# Mutating an antibody against bacterial ribonuclease P protein

A threonine on a β-strand, with both its hydroxyl and its backbone available for hydrogen bonding, is the most distinctive residue of this site. It belongs to the protein component of bacterial ribonuclease P, the enzyme that trims the 5′ ends of precursor tRNAs. All structures and binding changes described here are a computational model's predictions, not experimental observations.

Target sequence: MKTDGFLSKQHIRHAGEFDAVFKHGKRVSSGCFVLCYLTMERDYPRLGIVVSKRNCALAVNRNRIKRIIREQFRLKQHALHGIDLVVLLKSSTKKIGDQEQAEWLEKLFSQLIVHCSSPSLN

Starting antibody Fv: VH: QVQLVQSGAEVKKPGSSVKVSCKASGYTFTSYNISWVRQAPGQGLEWIGGIHPYTLIKNYNAKFQGRVTITVDKSTTTAYMELSSLRSEDTAVYFCARVSQILNQWYIDVWGQGTTVTVSS VL: DIQMTQSPSSLSASVGDRVTITCKASQSISDYLAWYQQKPGKAPKFLIYAADNLRSGVPDRFSGSGSGTDFTLTISSLQPEDFATYFCQQTYSTPWTFGQGTKLEIK

Modelled complex:
């Protein structure tokens, strides 16, 4: 059975795992978001999310961003095989509306899928 | 069990075309690039091109550009490679291949059994 | 295109020997190199990624090394099942290119 769920095994939990992705992974960015990714020897993707109080002060806003990220991951996970993906809020969201944030995240996940699905021609 | 099962051997005349099929099973077909690689008798391996079944983005080796078409059918989890204007030097075993990444590097992790294509007058 | 040159073209060795196969790229490819094993009449089998990382399930007698242009595959204690042709592949840029192969024969 294929599920669009977000299983416990799909969470990146430990600081060392986050550090590996930051140190060795590739990056794509748009607006205040960065996606760092490192492909691993496994057949399912994992997700970590870094949304700090410094860059997004209100918990309700941090939780909304995390929900958008998890939904994008859940819906696209079958094109993201073997990836350790960290989504990072790099700068303040203060001057950026909710719709624009969602649009940037959707754009980033679409770019990620292209990077994960096709060899570079360069 | 991940498997790539290819269509049978072909004997073709110069100037004709061949279309090789590759039926995938045992994994989520849309999650992996499918590439084609050939091996002429007593020769090394040569990458032809590939396609991702989800994005439908294709990559071709420039050597084959204009003569090769790579396609997929998601409903039958089957990839196809068609090579036209065949020449005797196109005689080879043609492999389909599932391609994935580890540490952001591409490699072939599953190969089909190969399809022998013989081009002779 | 990046040319990959393997040496030697063929090699005979006895069970228990340490064997080394080399692969040279025509330009730097960092560590973007894979190794494959191909037995007669069969499709290749993936062994090593990123120059020196063994795929899960590959015996630890296999090892890889190198970066830039010069790479080696080493089998530390040759076993009868290791006779095969070995190919390197650069994955740095398309078109992906392979070495011409090294045939390893067991005495």

Numbering runs sequentially along each chain and follows no antibody scheme. In the starting design, which served as the first lead, CDR-H3 lay against that threonine, target Thr39. CDR-H1 faced target His78 and His81, CDR-H2 met the helical surface around target Ala79 and Ser117, and the light chain reached target Glu41, Pro119 and Ser120.

## Heavy-chain N104D with light-chain T94V

This variant came out far behind the starting design in the prediction and was dropped. Heavy-chain Asn104, in CDR-H3, had nestled against target Lys26, Tyr37 and Leu38, hydrogen bonding to the Tyr37 backbone and to Thr39. Light-chain Thr94, in CDR-L3, had bonded to the backbone of target Ser120.

The mutant could not be placed reliably on the target, so its contacts are unknown. Aspartate lacks the amide that donates to backbone carbonyls, and valine lacks threonine's hydroxyl, so either mutation could have contributed.

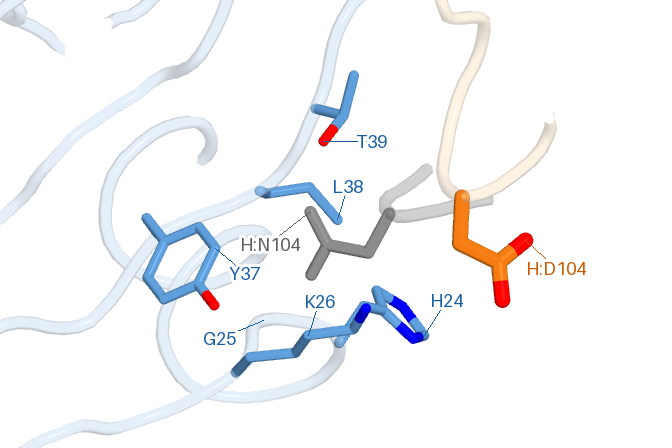
Heavy-chain N104D, with the old side chain in gray, the new one in orange, and target residues including Lys26, Tyr37, Leu38 and Thr39 in blue. Each close-up shows one of several predicted models, with close polar atoms joined by dashes; the text goes by what most predictions agree on, which may be fewer bonds.

## Heavy-chain H52S with light-chain S56K

The prediction put this pair behind the starting design, which remained the lead. In CDR-H2, heavy-chain Ser52 touched target Ser117, as histidine had. In CDR-L2, light-chain Lys56 kept the backbone hydrogen bond to target Glu41, added a bond to that residue's backbone and rested against it.

Lysine beside a glutamate looks attractive, and these contacts do not explain the setback. The smaller serine may have filled its space less well, but the two effects were not separated.

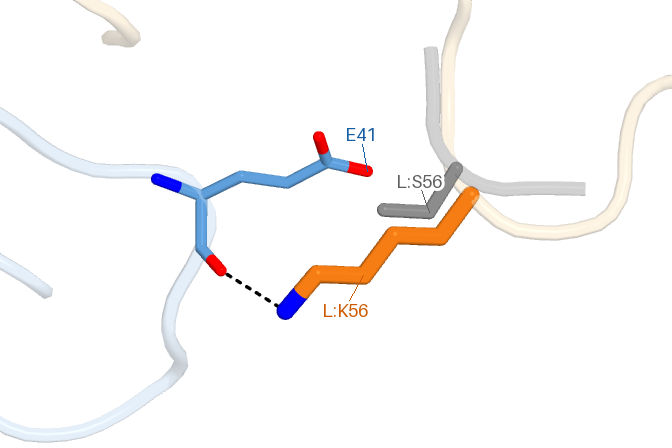
Light-chain S56K beside target Glu41.

## Heavy-chain Y32H

Y32H came out ahead in the prediction and became the current lead. Heavy-chain Tyr32, in CDR-H1, had leaned against target His81, and histidine did likewise. The smaller, more polar ring may have suited this loop of the target, although the unchanged contact offers no clear reason for the gain.

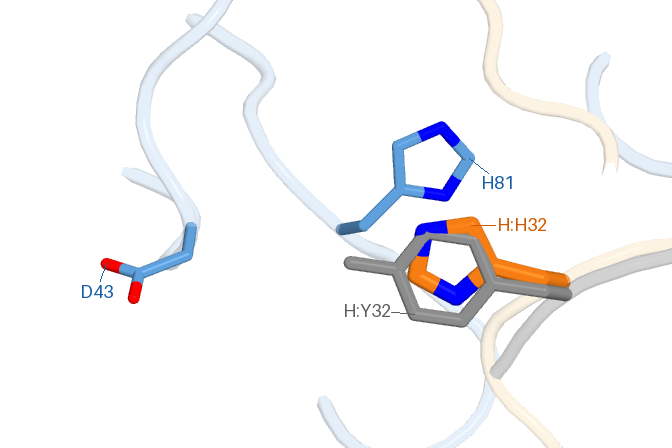
Heavy-chain Y32H with target Asp43 and His81.

## Light-chain T91Q

This mutation fell behind the current lead in the prediction and was not kept. Neither threonine nor glutamine at this CDR-L3 position made lasting contact with the target. Elsewhere, heavy-chain Leu103 gained contact with target Leu38, which hardly accounts for a loss. One possibility is that the longer side chain crowded the antibody's own loops.

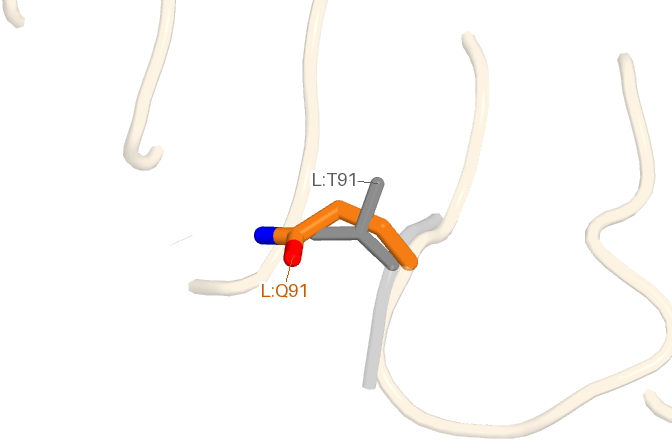
Light-chain T91Q, with no target residue near enough to be drawn.

## Heavy-chain V99I

V99I came out about level in the prediction, leaving the current lead in place. Heavy-chain Val99, at the base of CDR-H3, only grazed target His81, and isoleucine did no more. The extra methyl group apparently found nothing useful to cover.

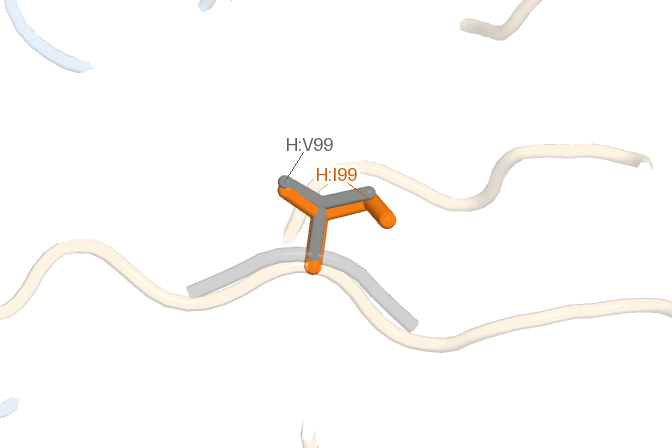
Heavy-chain V99I, with no target residue close enough to appear.

## Heavy-chain Q101L

In the prediction, leucine here roughly tied with the current lead, and it was not adopted. Heavy-chain Gln101, in CDR-H3, had rested on target Thr39 while its backbone bonded to Thr39 and His81. Leucine preserved all of this and also reached target Cys116, while heavy-chain Asn59 gained a hydrogen bond to target Ser120. The glutamine amide therefore seemed dispensable, although the added contacts brought no net benefit.

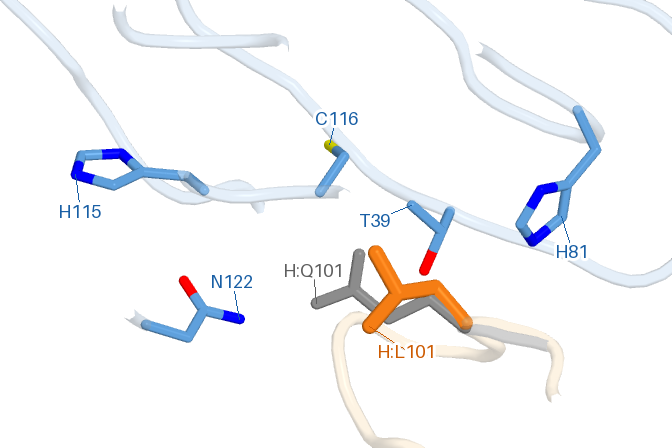
Heavy-chain Q101L among target Thr39, His81, His115, Cys116 and Asn122.

## Heavy-chain S100Y

The tyrosine variant came out behind in the prediction and was set aside. Heavy-chain Ser100, in CDR-H3, had only brushed target His81. Tyrosine lay against target Glu41 and His81 and hydrogen bonded to the backbones of Met40 and Arg42. Heavy-chain Ile57 and Trp106 also picked up contacts with target Leu121 and Asn122, respectively.

However, the backbone of heavy-chain Ser31 lost its bond to target His81. Fitting the large ring may have disturbed CDR-H1 at a cost that the new contacts could not repay.

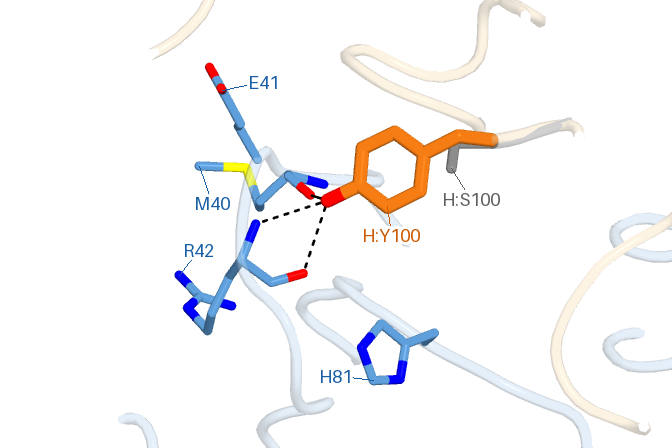
Heavy-chain S100Y with target Met40, Glu41, Arg42 and His81.

## Heavy-chain L103Q with light-chain S56H

Together these mutations landed far behind the current lead in the prediction, and neither was kept. Heavy-chain Leu103, in CDR-H3, had used its backbone to bond to both the backbone and the side chain of target Thr39. Glutamine retained only the backbone pairing. Light-chain His56 gave up serine's bond to target Glu41 and found no stable replacement.

Hydrogen bonds also disappeared between heavy-chain Ile102 and target Thr39, and between heavy-chain Thr55 and target Ser117. The losses spanned several loops and cannot be assigned to either mutation alone.

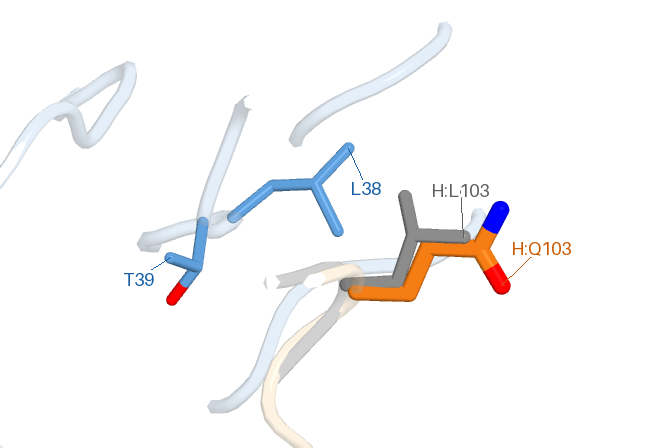
Heavy-chain L103Q beside target Leu38 and Thr39.

## Heavy-chain Y54A

Y54A trailed the current lead by a wide margin in the prediction, so tyrosine stayed. This CDR-H2 ring had covered target Ala79 and Ile113, both in helices, whereas alanine made no persistent contact. Heavy-chain Thr30 also lost its bond to the target His78 backbone, and heavy-chain Gln101 its bond to target His81. The ring probably buried a hydrophobic patch and steadied the polar contacts nearby.

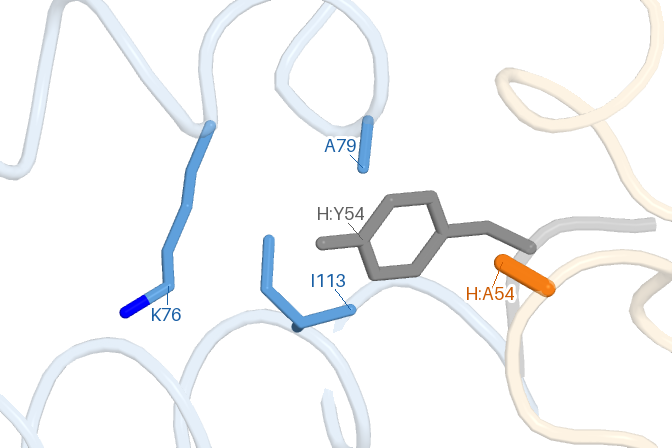
Heavy-chain Y54A facing target Lys76, Ala79 and Ile113.

## Heavy-chain I57L

This swap came out neither ahead nor behind in the prediction and was not carried forward. Heavy-chain Ile57, in CDR-H2, had sat against target Val114, while leucine skimmed Val114, Ser117 and Ser118. Loosening the contact without penalty suggested that exact shape mattered little here.

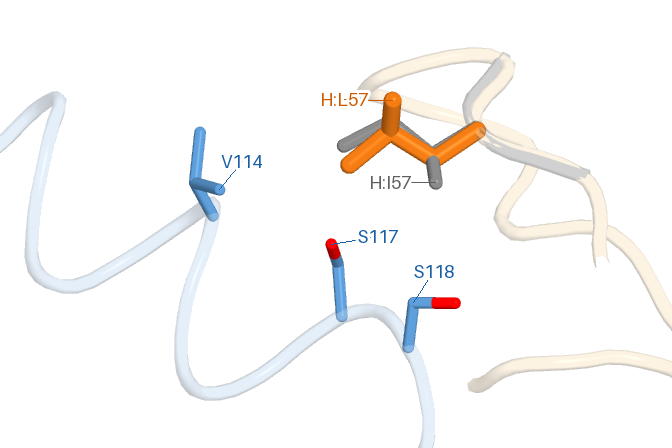
Heavy-chain I57L near target Val114, Ser117 and Ser118.

## Heavy-chain L103K

Lysine left the design far behind the current lead in the prediction and was discarded. It kept leucine's backbone hydrogen bonds to target Thr39, but neighbouring heavy-chain Ile102 lost its own. Heavy-chain Thr55 also lost both its bond and its packing with target Ser117.

The variant containing L103Q had lost the same Ile102 and Thr55 bonds, and this time a single mutation was responsible. Leucine, which lay near target Leu38, may have seated the loop in a way that long polar side chains could not.

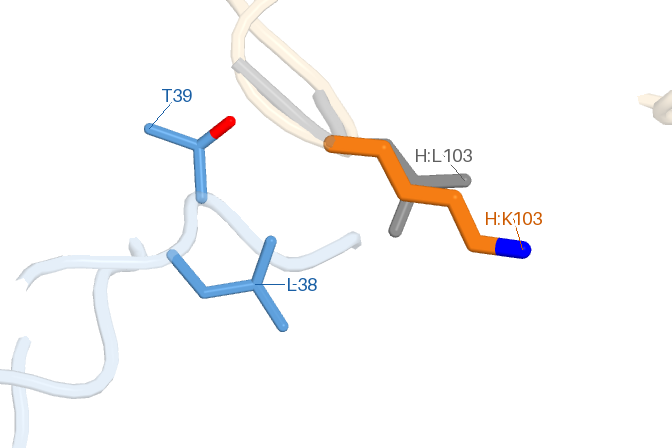
Heavy-chain L103K beside target Leu38 and Thr39.

## Heavy-chain N104I

The prediction placed N104I far behind, and the current lead stood. With asparagine, this position had fitted against target Lys26, Tyr37 and Leu38 and bonded to Tyr37 and Thr39. With isoleucine, no trustworthy arrangement of the complex emerged. A branched hydrocarbon cannot replace the amide's hydrogen bonds, which is the likely explanation. Here, mutating heavy-chain Asn104 was sufficient by itself for a large loss.

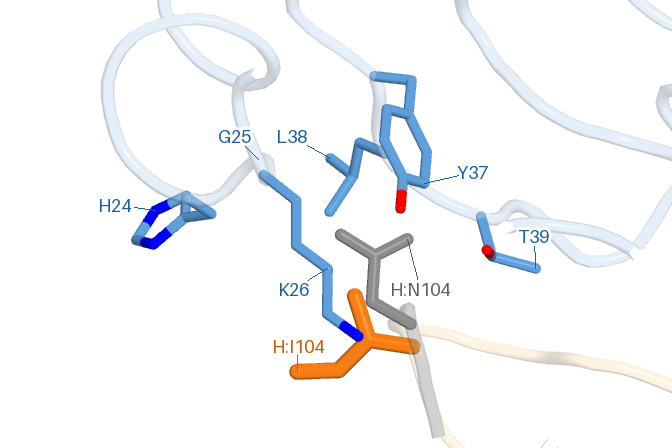
Heavy-chain N104I with target residues including Lys26, Tyr37, Leu38 and Thr39.

## Heavy-chain H32Y with heavy-chain Q101M

This pair came out ahead in the prediction and took over as the current lead. The restored heavy-chain Tyr32 still lay against target His81. Heavy-chain Met101 kept glutamine's contacts with target Thr39 and His81 and extended to Cys116. Heavy-chain Ser31 gained bonds to the backbones of target His78 and Leu80, heavy-chain Ser100 settled against target His81, and heavy-chain Thr28 lost touch with target His78.

Because H32Y undid the earlier mutation, this variant was simply the starting design plus Q101M, so methionine accounted for the gain over the start. Leucine had also reached target Cys116 without benefit, so that contact alone is an insufficient explanation. Flexible methionine may have fitted better, but leucine was tested only alongside heavy-chain His32.

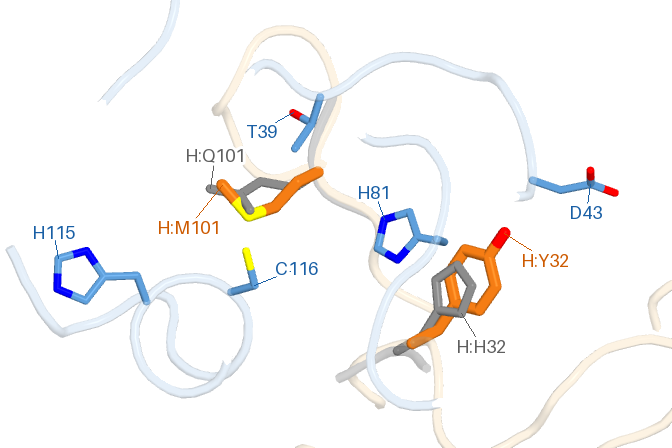
Heavy-chain Q101M and H32Y with target Thr39, Asp43, His81, His115 and Cys116.

## Heavy-chain N33F

With N33F the design moved ahead in the prediction, and this variant became the current lead. Heavy-chain Asn33, in CDR-H1, had hydrogen bonded to the backbone of target Ser117. Phenylalanine instead lay against target Ser118 and Pro119, while heavy-chain Ile57 lost contact with target Val114. Aromatic rings pair well with proline, and the buried surface was plausibly worth more than a hydrogen bond that water could also supply.

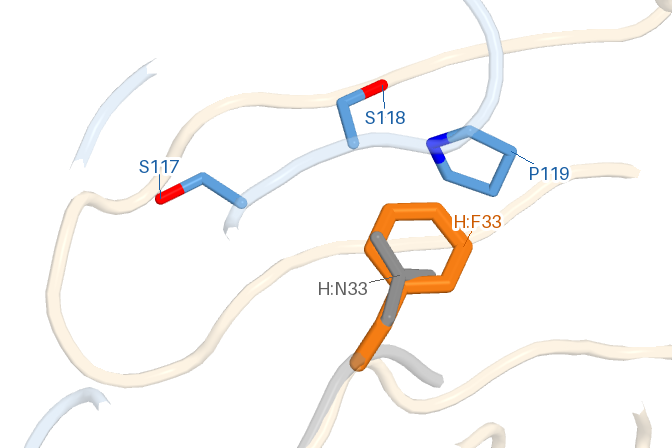
Heavy-chain N33F with target Ser117, Ser118 and Pro119.

## Heavy-chain I57M with heavy-chain N104H

This combination came out behind the current lead in the prediction and was dropped. Methionine shifted the contact at heavy-chain position 57 from target Ser117 to Ser118. Heavy-chain His104 still occupied the site by target Lys26, Tyr37 and Leu38, touching Thr39 and bonding to it through its own backbone, but asparagine's side-chain hydrogen bonds were gone.

Heavy-chain Thr55 and Met101 also lost bonds to target Ser117 and Thr39, respectively, and heavy-chain Ser100 parted from target His81. The missing amide would fit the other results at position 104, although I57M may have shared the blame.

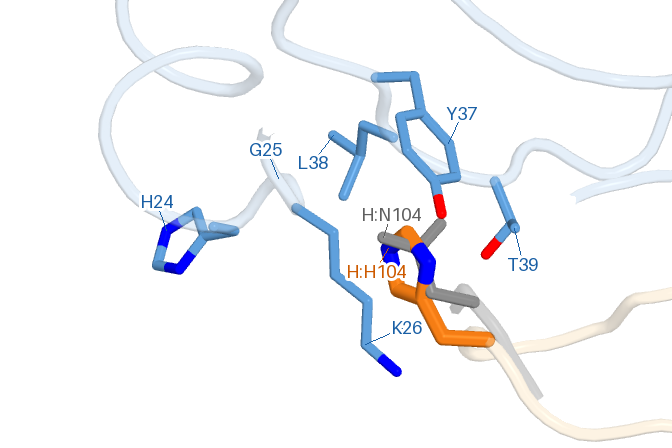
Heavy-chain N104H with target residues including Lys26, Tyr37, Leu38 and Thr39.

## Heavy-chain W106F

The smaller ring ran about even with the current lead in the prediction, so tryptophan was retained. Heavy-chain Trp106, in CDR-H3, had spanned target Cys116 through Pro119, and phenylalanine covered the same stretch except for Ser117. Heavy-chain Ile57 regained target Val114, while light-chain Tyr49 lost a hydrogen bond to target Glu41. Either aromatic side chain appeared adequate for this surface.

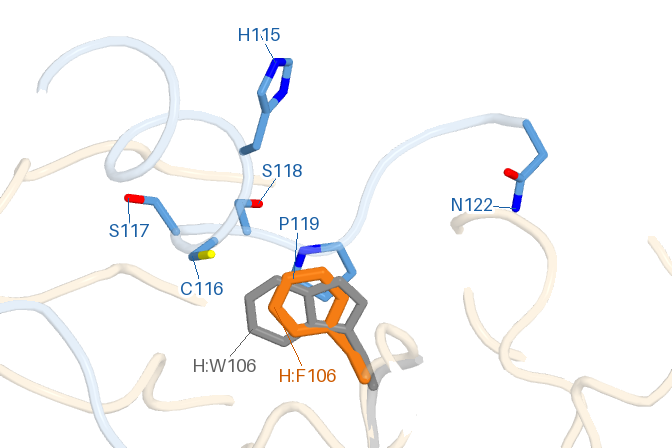
Heavy-chain W106F with target His115 through Pro119 and Asn122.

## The design carrying heavy-chain N33F and Q101M

The best design overall differed from the start only by heavy-chain N33F and Q101M. It came out far ahead of the starting antibody in the prediction, with a confidently modelled interface.

Final sequence: VH: QVQLVQSGAEVKKPGSSVKVSCKASGYTFTSYFISWVRQAPGQGLEWIGGIHPYTLIKNYNAKFQGRVTITVDKSTTTAYMELSSLRSEDTAVYFCARVSMILNQWYIDVWGQGTTVTVSS VL: DIQMTQSPSSLSASVGDRVTITCKASQSISDYLAWYQQKPGKAPKFLIYAADNLRSGVPDRFSGSGSGTDFTLTISSLQPEDFATYFCQQTYSTPWTFGQGTKLEIK

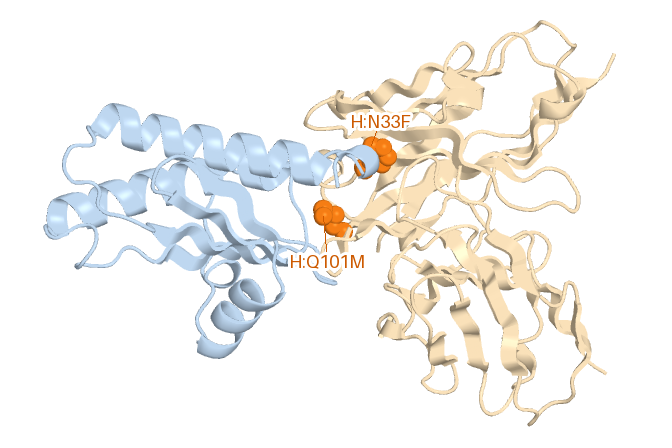
The whole final complex, with the target in pale blue, the antibody in pale orange, and heavy-chain Phe33 and Met101 as orange spheres.

## What this target wants from a binder

The predictions favor a CDR-H3 that hydrogen bonds along the target strand from Tyr37 to Thr39, with an asparagine amide at heavy-chain position 104 and a hydrophobic leucine at 103. Methionine is preferred at heavy-chain 101, between target Thr39 and Cys116.

Around that core, they favor aromatic rings: heavy-chain Tyr54 by target Ala79, and heavy-chain Phe33 against target Ser118 and Pro119, joined by tryptophan or phenylalanine at heavy-chain 106. Target His81 accepts tyrosine or histidine at heavy-chain 32, with a small serine nearby at 100. Conservative swaps at heavy-chain 57 and 99 made little difference.

For predicted binding, the changes to avoid are replacing heavy-chain Asn104, putting lysine and probably other polar residues at heavy-chain 103, and cutting away the heavy-chain Tyr54 ring. Larger side chains at heavy-chain 100 and light-chain 91 were also disfavored, even though both variants gained contacts with the target.